The starting design is a 64-residue minibinder with three helices, set against a mostly helical surface of a Streptomyces tetracyclin repressor-like C-terminal domain-containing protein.

Target sequence: MLESGDGTTYPEPGTDPRAVITAFLRSLRHGLDNPATASALMALAAQADRDPGAAHALAKISEDRHHALNRLLEPSGTQISADDFAQLVGPVMFRRFLDRRPVTDATIDTVVTHWLTSTRQPDGLPS

Starting binder sequence: SPEEEAAATATGLKVIKILQIIAELRELDDSEENKKERKELYEEVVELMGILLFGEKFNKLAKQ

The predicted pose of the binder on its target:
Amino acid sequence: MLESGDGTTYPEPGTDPRAVITAFLRSLRHGLDNPATASALMALAAQADRDPGAAHALAKISEDRHHALNRLLEPSGTQISADDFAQLVGPVMFRRFLDRRPVTDATIDTVVTHWLTSTRQPDGLPS
Amino acid sequence: SPEEEAAATATGLKVIKILQIIAELRELDDSEENKKERKELYEEVVELMGILLFGEKFNKLAKQ
């Protein structure tokens, strides 16, 4: 099992998509819980209004993580679109930077469950 | 723990580096002369920020 440097454990590829996506969002929460990290991200975001290079850097950070998440999900037959990636990450970002309330495990579970039930339902299979 | 203190120090150094790079970028206009330097600086920001937000192991996976 892969471990992140922040103590979050990533399941092996081919593992249940819920576990993979949950670990991803927990890793993001952990990174953002560090105020210095959050401040650096916001400094880059503020730079983006005046410098397209910064906007490109933000997009690259996001796209690289989106692609990596999809690589981990690939053996399970799961793929997350760009819009759905934003829907998964957005609530964590909103809680951290605007709402400024803790991103709870329940928040993460709700976000992941919502995505799984709206996008991965097998066609024609009984439940 | 010593591991937690080492990780916090490493995080702080990365943040300081990102902020220094942003300050440098504010002084480098978007001219052809500066294009290579600006690109390299933003590439370093992408690398450091990815590690800070998602950890070193996931960052390596993202680059494959």

All structures and binding changes described here come from computation, not from experiment.

The binder's first helix lies along target Ala36, Ala40, Ala43 and Leu44. Its second runs from target Asp51 across a hydrophobic patch around Leu41 and Ile61. Binder Phe54, in the following loop, meets target Phe24 and Leu28, and the third helix covers target Arg65, Ala68 and Leu72. This design is the initial running best.

With phenylalanine in place of Met49, in the second helix, predicted affinity decreases. The ring keeps methionine's contacts with target Ala40, Leu41 and Ile61 and adds Leu44. However, binder Val15 and Ile18 lose target Ala40 while binder Leu19 gains it, suggesting that the rigid ring displaces the first helix.

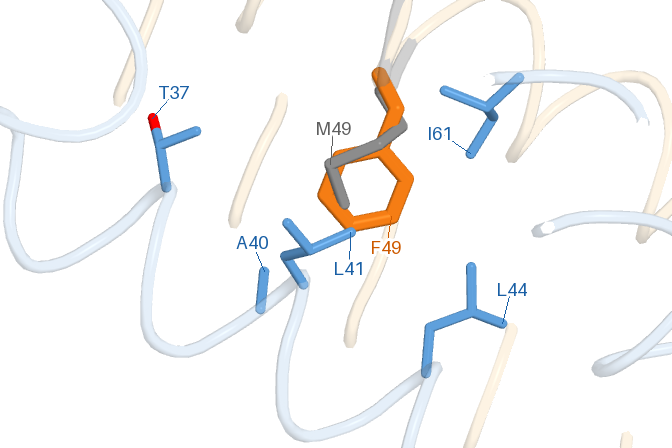
Phenylalanine (new, orange) in place of Met49 (old, gray), with target Ala40, Leu41, Leu44 and Ile61 in blue. Here and below, any dashes link polar atoms that lie close in one sampled model; the text counts only contacts that most of the models share.

Methionine in place of Phe58, in the third helix, leaves predicted affinity about the same and is not kept. Both side chains touch target Phe24, Ala68 and Leu72, while methionine trades target Tyr10 and Arg65 for Pro11. An aromatic ring appears dispensable here.

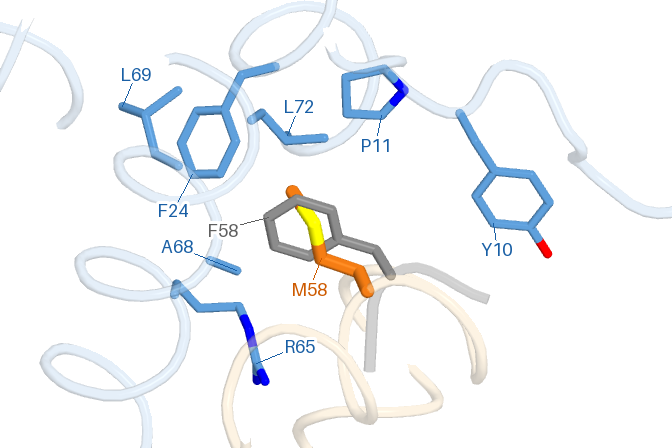
Methionine in place of Phe58, with target Tyr10, Pro11, Phe24 and Leu72.

Alanine in place of Lys57, together with methionine in place of Phe58, gives a better predicted binder and a new running best. Lysine only grazes target Glu3, whereas alanine settles against Leu2 and Glu3. Binder Met58 retains the ring's partners except target Arg65. Since methionine alone is neutral, the gain probably comes from the small, helix-favoring alanine or from the pairing.

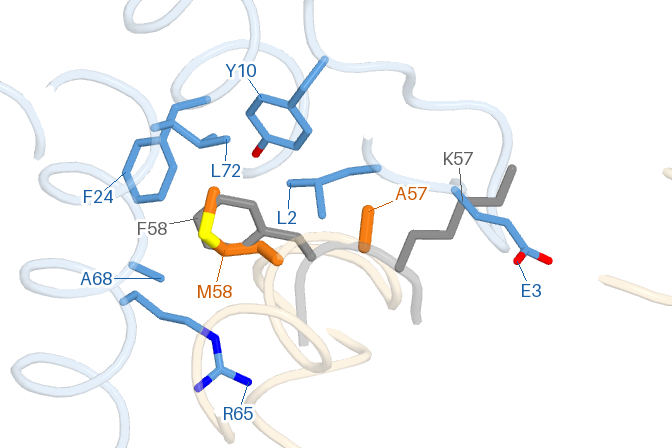
Alanine in place of Lys57 and methionine in place of Phe58, with target Leu2, Glu3 and Phe24.

Glutamine in place of Met49 makes little difference to predicted affinity, so methionine stays. Glutamine reaches the same target Ala40, Leu41 and Ile61 and hydrogen-bonds to the backbone of Thr37 and Leu41. Those bonds may just repay the cost of burying an amide.

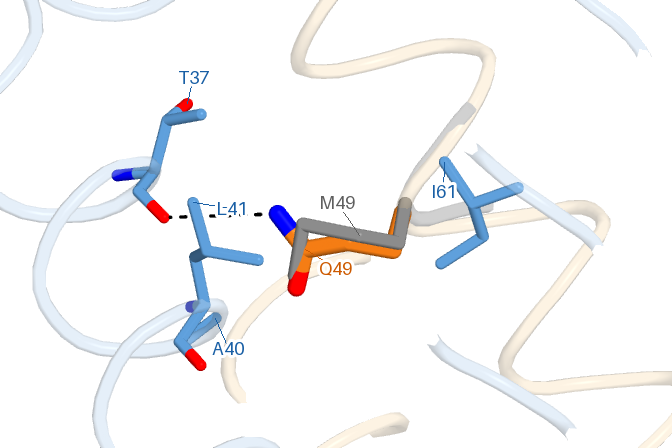
Glutamine in place of Met49, with target Thr37, Ala40, Leu41 and Ile61.

A variant with valine in place of Ile18 and aspartate in place of Leu53 is a poorer predicted binder. Valine still meets target Ala40. Aspartate, at the end of the second helix, abandons target Leu32 and Leu41 for a salt bridge with Arg65, which loses its hydrogen bond to binder Asn59. The new charge pair may not compensate for the lost hydrophobic contact.

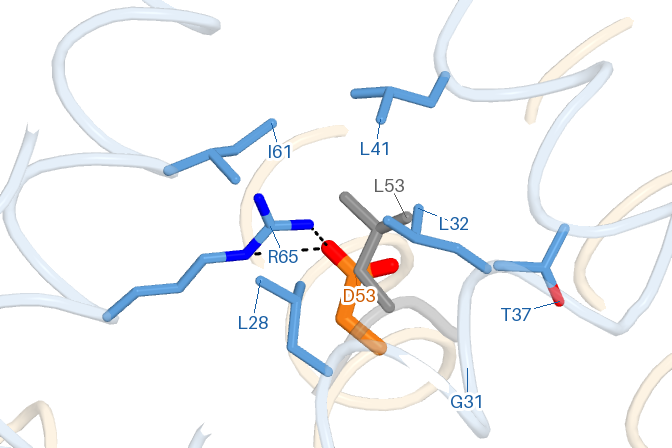
Aspartate in place of Leu53, with target Leu32, Leu41 and Arg65.

When the third helix carries aspartate in place of Asn59 and lysine in place of Ala62, predicted affinity decreases. The hydrogen bond to target Arg65 becomes a salt bridge, and lysine lies against target Asp64 and Arg65 as alanine does. The charges look complementary, and the contacts do not explain the loss.

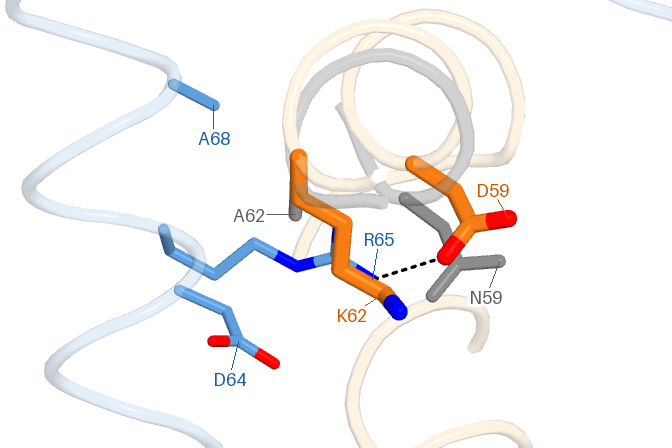
Aspartate in place of Asn59 and lysine in place of Ala62, with target Asp64 and Arg65.

Tyrosine in place of Gly50 makes a far poorer predicted binder. Glycine, in the second helix, hardly reaches the target, while tyrosine contacts target Ile61 and hydrogen-bonds to Asp64. Binder Leu61 and Ala62 lose target Ala68 and Asp64 respectively, so the added bulk may push the third helix out of position.

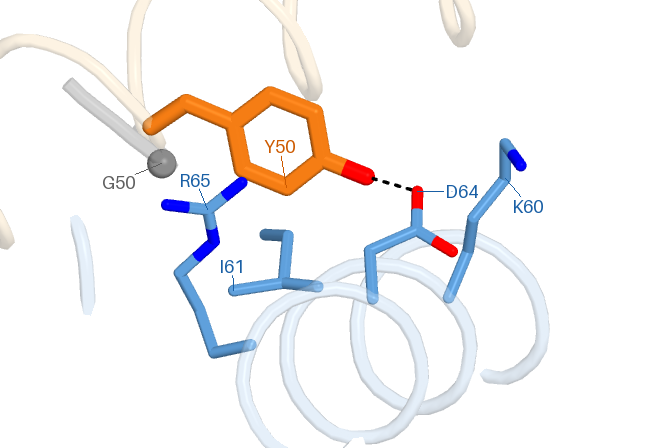
Tyrosine in place of Gly50, with target Ile61, Asp64 and Arg65.

With asparagine in place of Ala57 and methionine in place of Leu61, predicted affinity decreases. Asparagine gives up alanine's close fit against target Leu2 and Glu3, and methionine keeps target Leu72 but loses Leu2 and Ala68. Both replacements thin the third helix's packing, and either could be responsible.

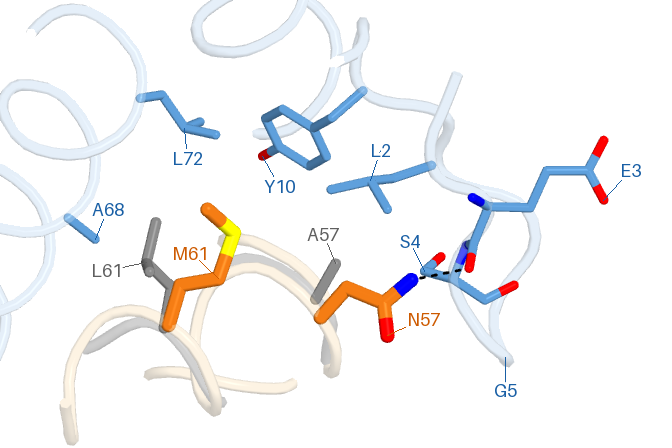
Asparagine in place of Ala57 and methionine in place of Leu61, with target Leu2, Glu3, Ala68 and Leu72.

Combining isoleucine in place of Val46 with arginine in place of Gly55 decreases predicted affinity sharply. Isoleucine keeps valine's partners, target Ala57, Lys60 and Ile61. Arginine gains a hydrogen bond to target His30, but the backbone of binder Phe54 loses its bond to target Ser27. The loop may need glycine's flexibility, although neither replacement is tested alone.

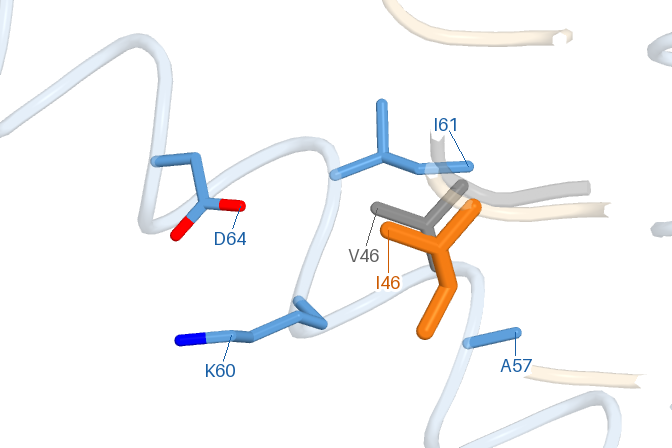
Isoleucine in place of Val46, with target Ala57, Lys60 and Ile61.

Histidine in place of Ile51 and glutamine in place of Leu52 yield a much poorer predicted binder. Before and after, these positions only skim target Arg65, Gly31 and Thr37. Binder Leu61 loses target Ala68, which hardly explains so large a drop. The original hydrophobic residues may support the binder's own fold.

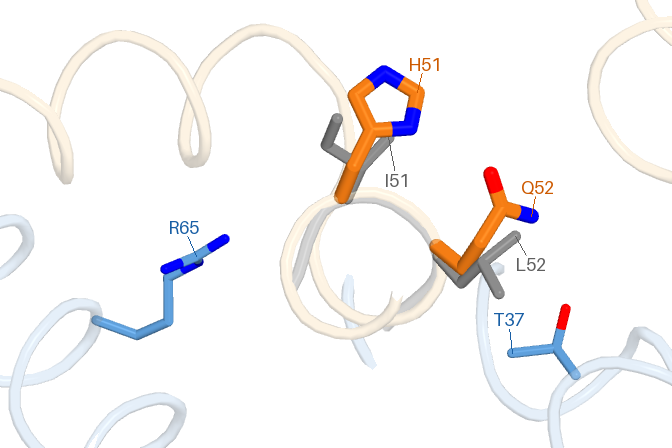
Histidine in place of Ile51 and glutamine in place of Leu52, with target Thr37 and Arg65.

With valine in place of Ile18 as the only replacement, predicted affinity increases, and this variant becomes the running best. The shorter side chain eases away from target Ala40, while binder Phe54 gains target Ile61. Less bulk on the first helix may let the binder seat better. The result also points to aspartate as the liability in the earlier pairing with valine.

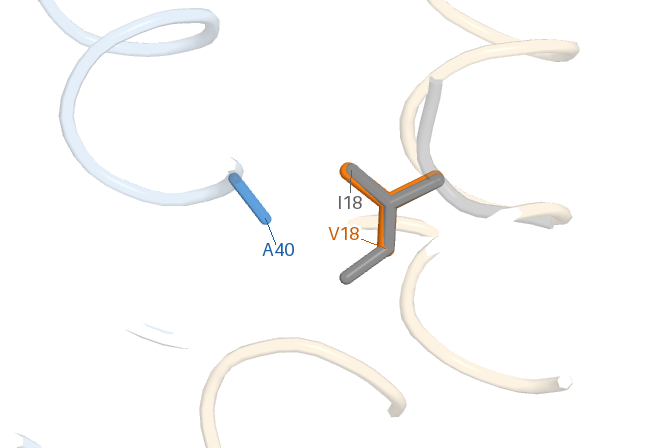
Valine in place of Ile18, with target Ala40.

Leucine in place of Ile22 and glutamine in place of Phe54 make a better predicted binder, and both are carried forward. Leucine keeps target Ala43 and Leu44 and adds Gln47, which also gains a hydrogen bond to binder Tyr42. Glutamine loses target Ile61 and the backbone bond to Ser27, but stays against Phe24 and Leu28 and hydrogen-bonds to the Phe24 backbone. That polar anchor may suit the loop.

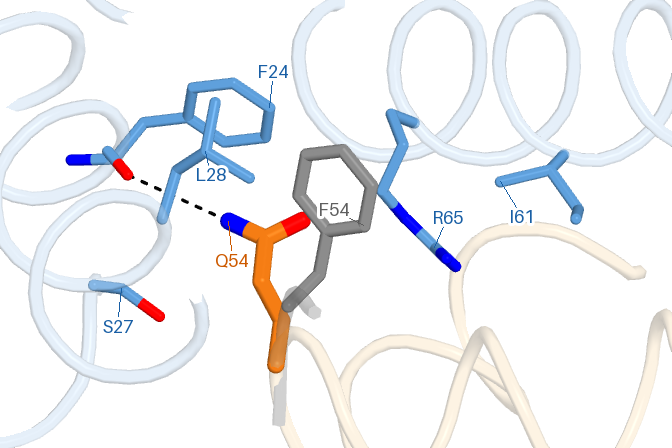
Glutamine in place of Phe54, with target Phe24, Ser27 and Leu28.

Given isoleucine in place of Met58, predicted affinity is essentially unchanged, and methionine remains. The branched side chain touches target Tyr10 instead of Pro11, Phe24, Ala68 and Leu72. The contacts do not explain why this costs so little, but the position evidently tolerates several hydrophobic shapes.

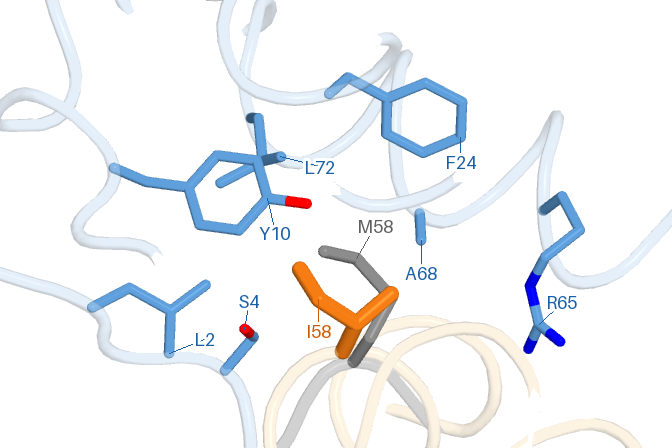
Isoleucine in place of Met58, with target Tyr10, Phe24, Ala68 and Leu72.

A variant carrying glutamate in place of Leu52 and histidine in place of Gln64 is a far poorer predicted binder. Glutamate loses leucine's contact with target Thr37. At the binder's C-terminus, histidine keeps the backbone hydrogen bond to target Arg71 but lacks glutamine's side-chain bond. Either loss could matter, as could putting a charge in a hydrophobic position.

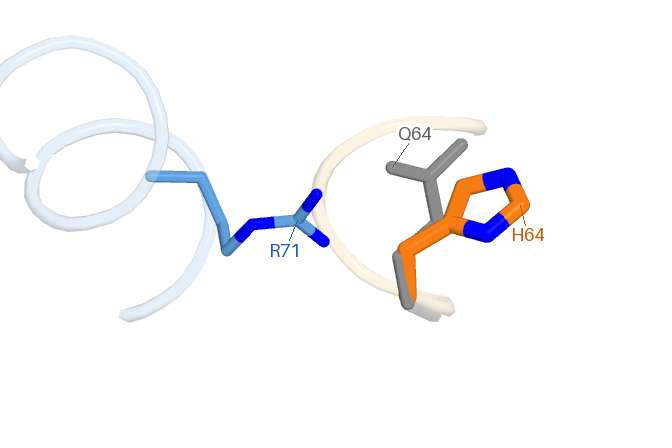
Histidine in place of Gln64, with target Arg71.

With serine in place of Leu52 and phenylalanine in place of Leu61, predicted affinity decreases. Serine still touches target Thr37, and phenylalanine exchanges target Ala68 for Pro13 while keeping Arg71 and Leu72. Binder Tyr42 loses its bond to target Gln47. Serine's weak helix preference or the ring's bulk could be the cause.

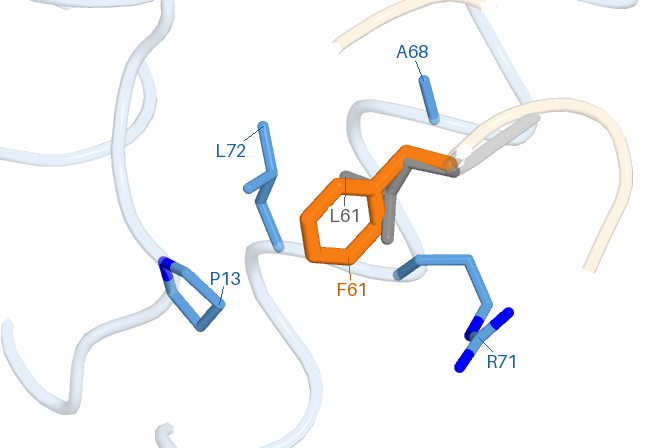
Phenylalanine in place of Leu61, with target Pro13, Ala68, Arg71 and Leu72.

Proline in place of Met49, along with glycine in place of Ala62, decreases predicted affinity steeply. The original residues contact target Ala40, Leu41, Ile61 and Asp64, but the variant cannot be placed reliably on the target, so its contacts are unknown. Both replacements tend to destabilize helices, which is a plausible explanation.

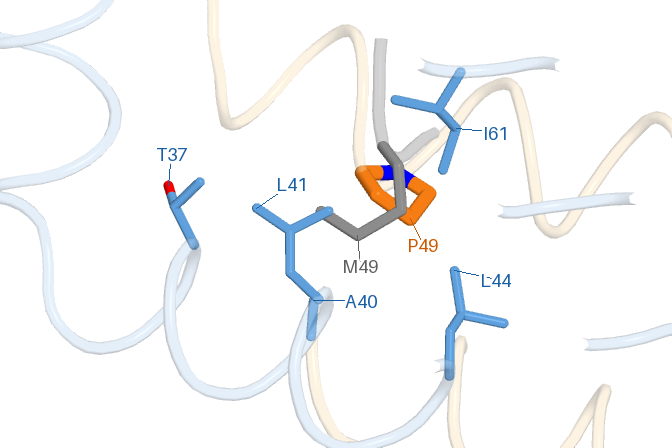
Proline in place of Met49, with target Ala40, Leu41 and Ile61.

Putting isoleucine back in place of Leu22 leaves predicted affinity about level, and leucine stays. Both reach target Ala43, Leu44 and Gln47, although the bond from binder Tyr42 to target Gln47 disappears. This suggests that the bond matters little, and that binder Gln54 supplies most of the earlier joint gain.

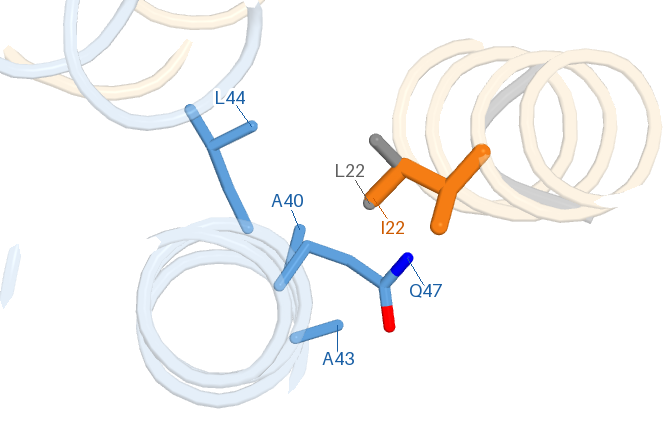
Isoleucine in place of Leu22, with target Ala43, Leu44 and Gln47.

Tryptophan in place of Gly50 produces a much poorer predicted binder. Where glycine makes almost no contact, the indole lies across target Asp64, Arg65 and Ala68, and binder Gln54 loses its hold on target Phe24 and Leu28. As with tyrosine, new local contacts seem to come at the expense of the surrounding fit.

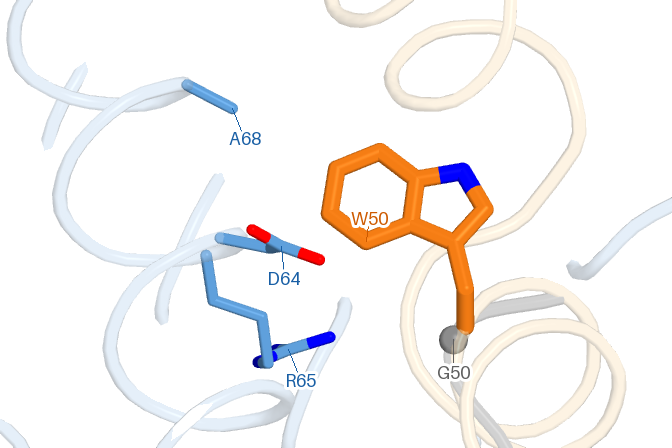
Tryptophan in place of Gly50, with target Asp64, Arg65 and Ala68.

With lysine in place of Gly50 and arginine in place of Gln64, predicted affinity decreases greatly. Lysine forms a salt bridge with target Asp64 but sits near the like charge of Arg65. Arginine loses glutamine's hydrogen bonding to target Arg71. Crowding at binder position 50 would fit the aromatic variants too, though repulsion and the lost bonds may contribute.

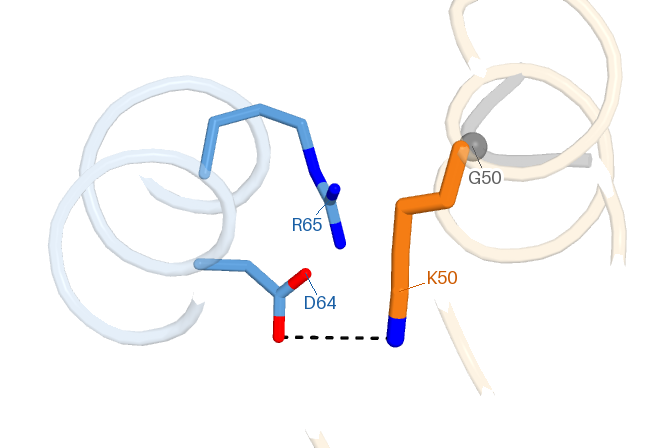
Lysine in place of Gly50, with target Asp64 and Arg65.

The best design overall carries Val18, Leu22, Gln54, Ala57 and Met58. It is a far better predicted binder than the starting design, and its interface is modelled with confidence.

Final binder sequence: SPEEEAAATATGLKVIKVLQILAELRELDDSEENKKERKELYEEVVELMGILLQGEAMNKLAKQ

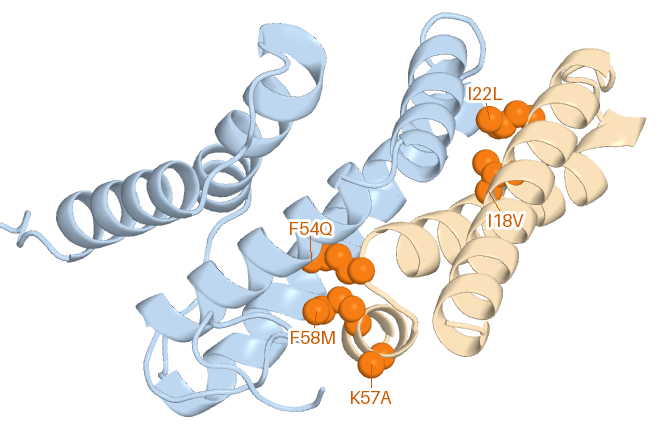
The final complex, with the target pale blue, the binder pale orange and side chains that differ from the start as orange spheres.

The predictions favor a hydrophobic center of moderate bulk. Binder Val45, Val46, Met49 and Leu53 cover target Leu44, Ile61, Leu41 and Leu32, with a flexible, unbranched side chain preferred at binder position 49. The first helix does best with valine at 18, facing target Ala40, and either leucine or isoleucine at 22. In the third helix, the favored set is alanine at 57, a hydrophobic residue at 58 and leucine at 61, the last against target Ala68 and Leu72.

Polar contacts surround this center. Binder Gln54 bonds to the backbone of target Phe24, while binder Asn59 and Gln64 engage target Arg65 and Arg71. Binder Arg26, Arg38 and Tyr42 hold target Gln47 and Asp51, though no variant replaces them.

The predictions also favor keeping binder Gly50 and, on the less direct evidence of paired replacements, Gly55, Ile51, Leu52 and Ala62. They argue against large side chains at position 50, helix-breaking residues within the helices, and salt bridges gained at the cost of existing packing.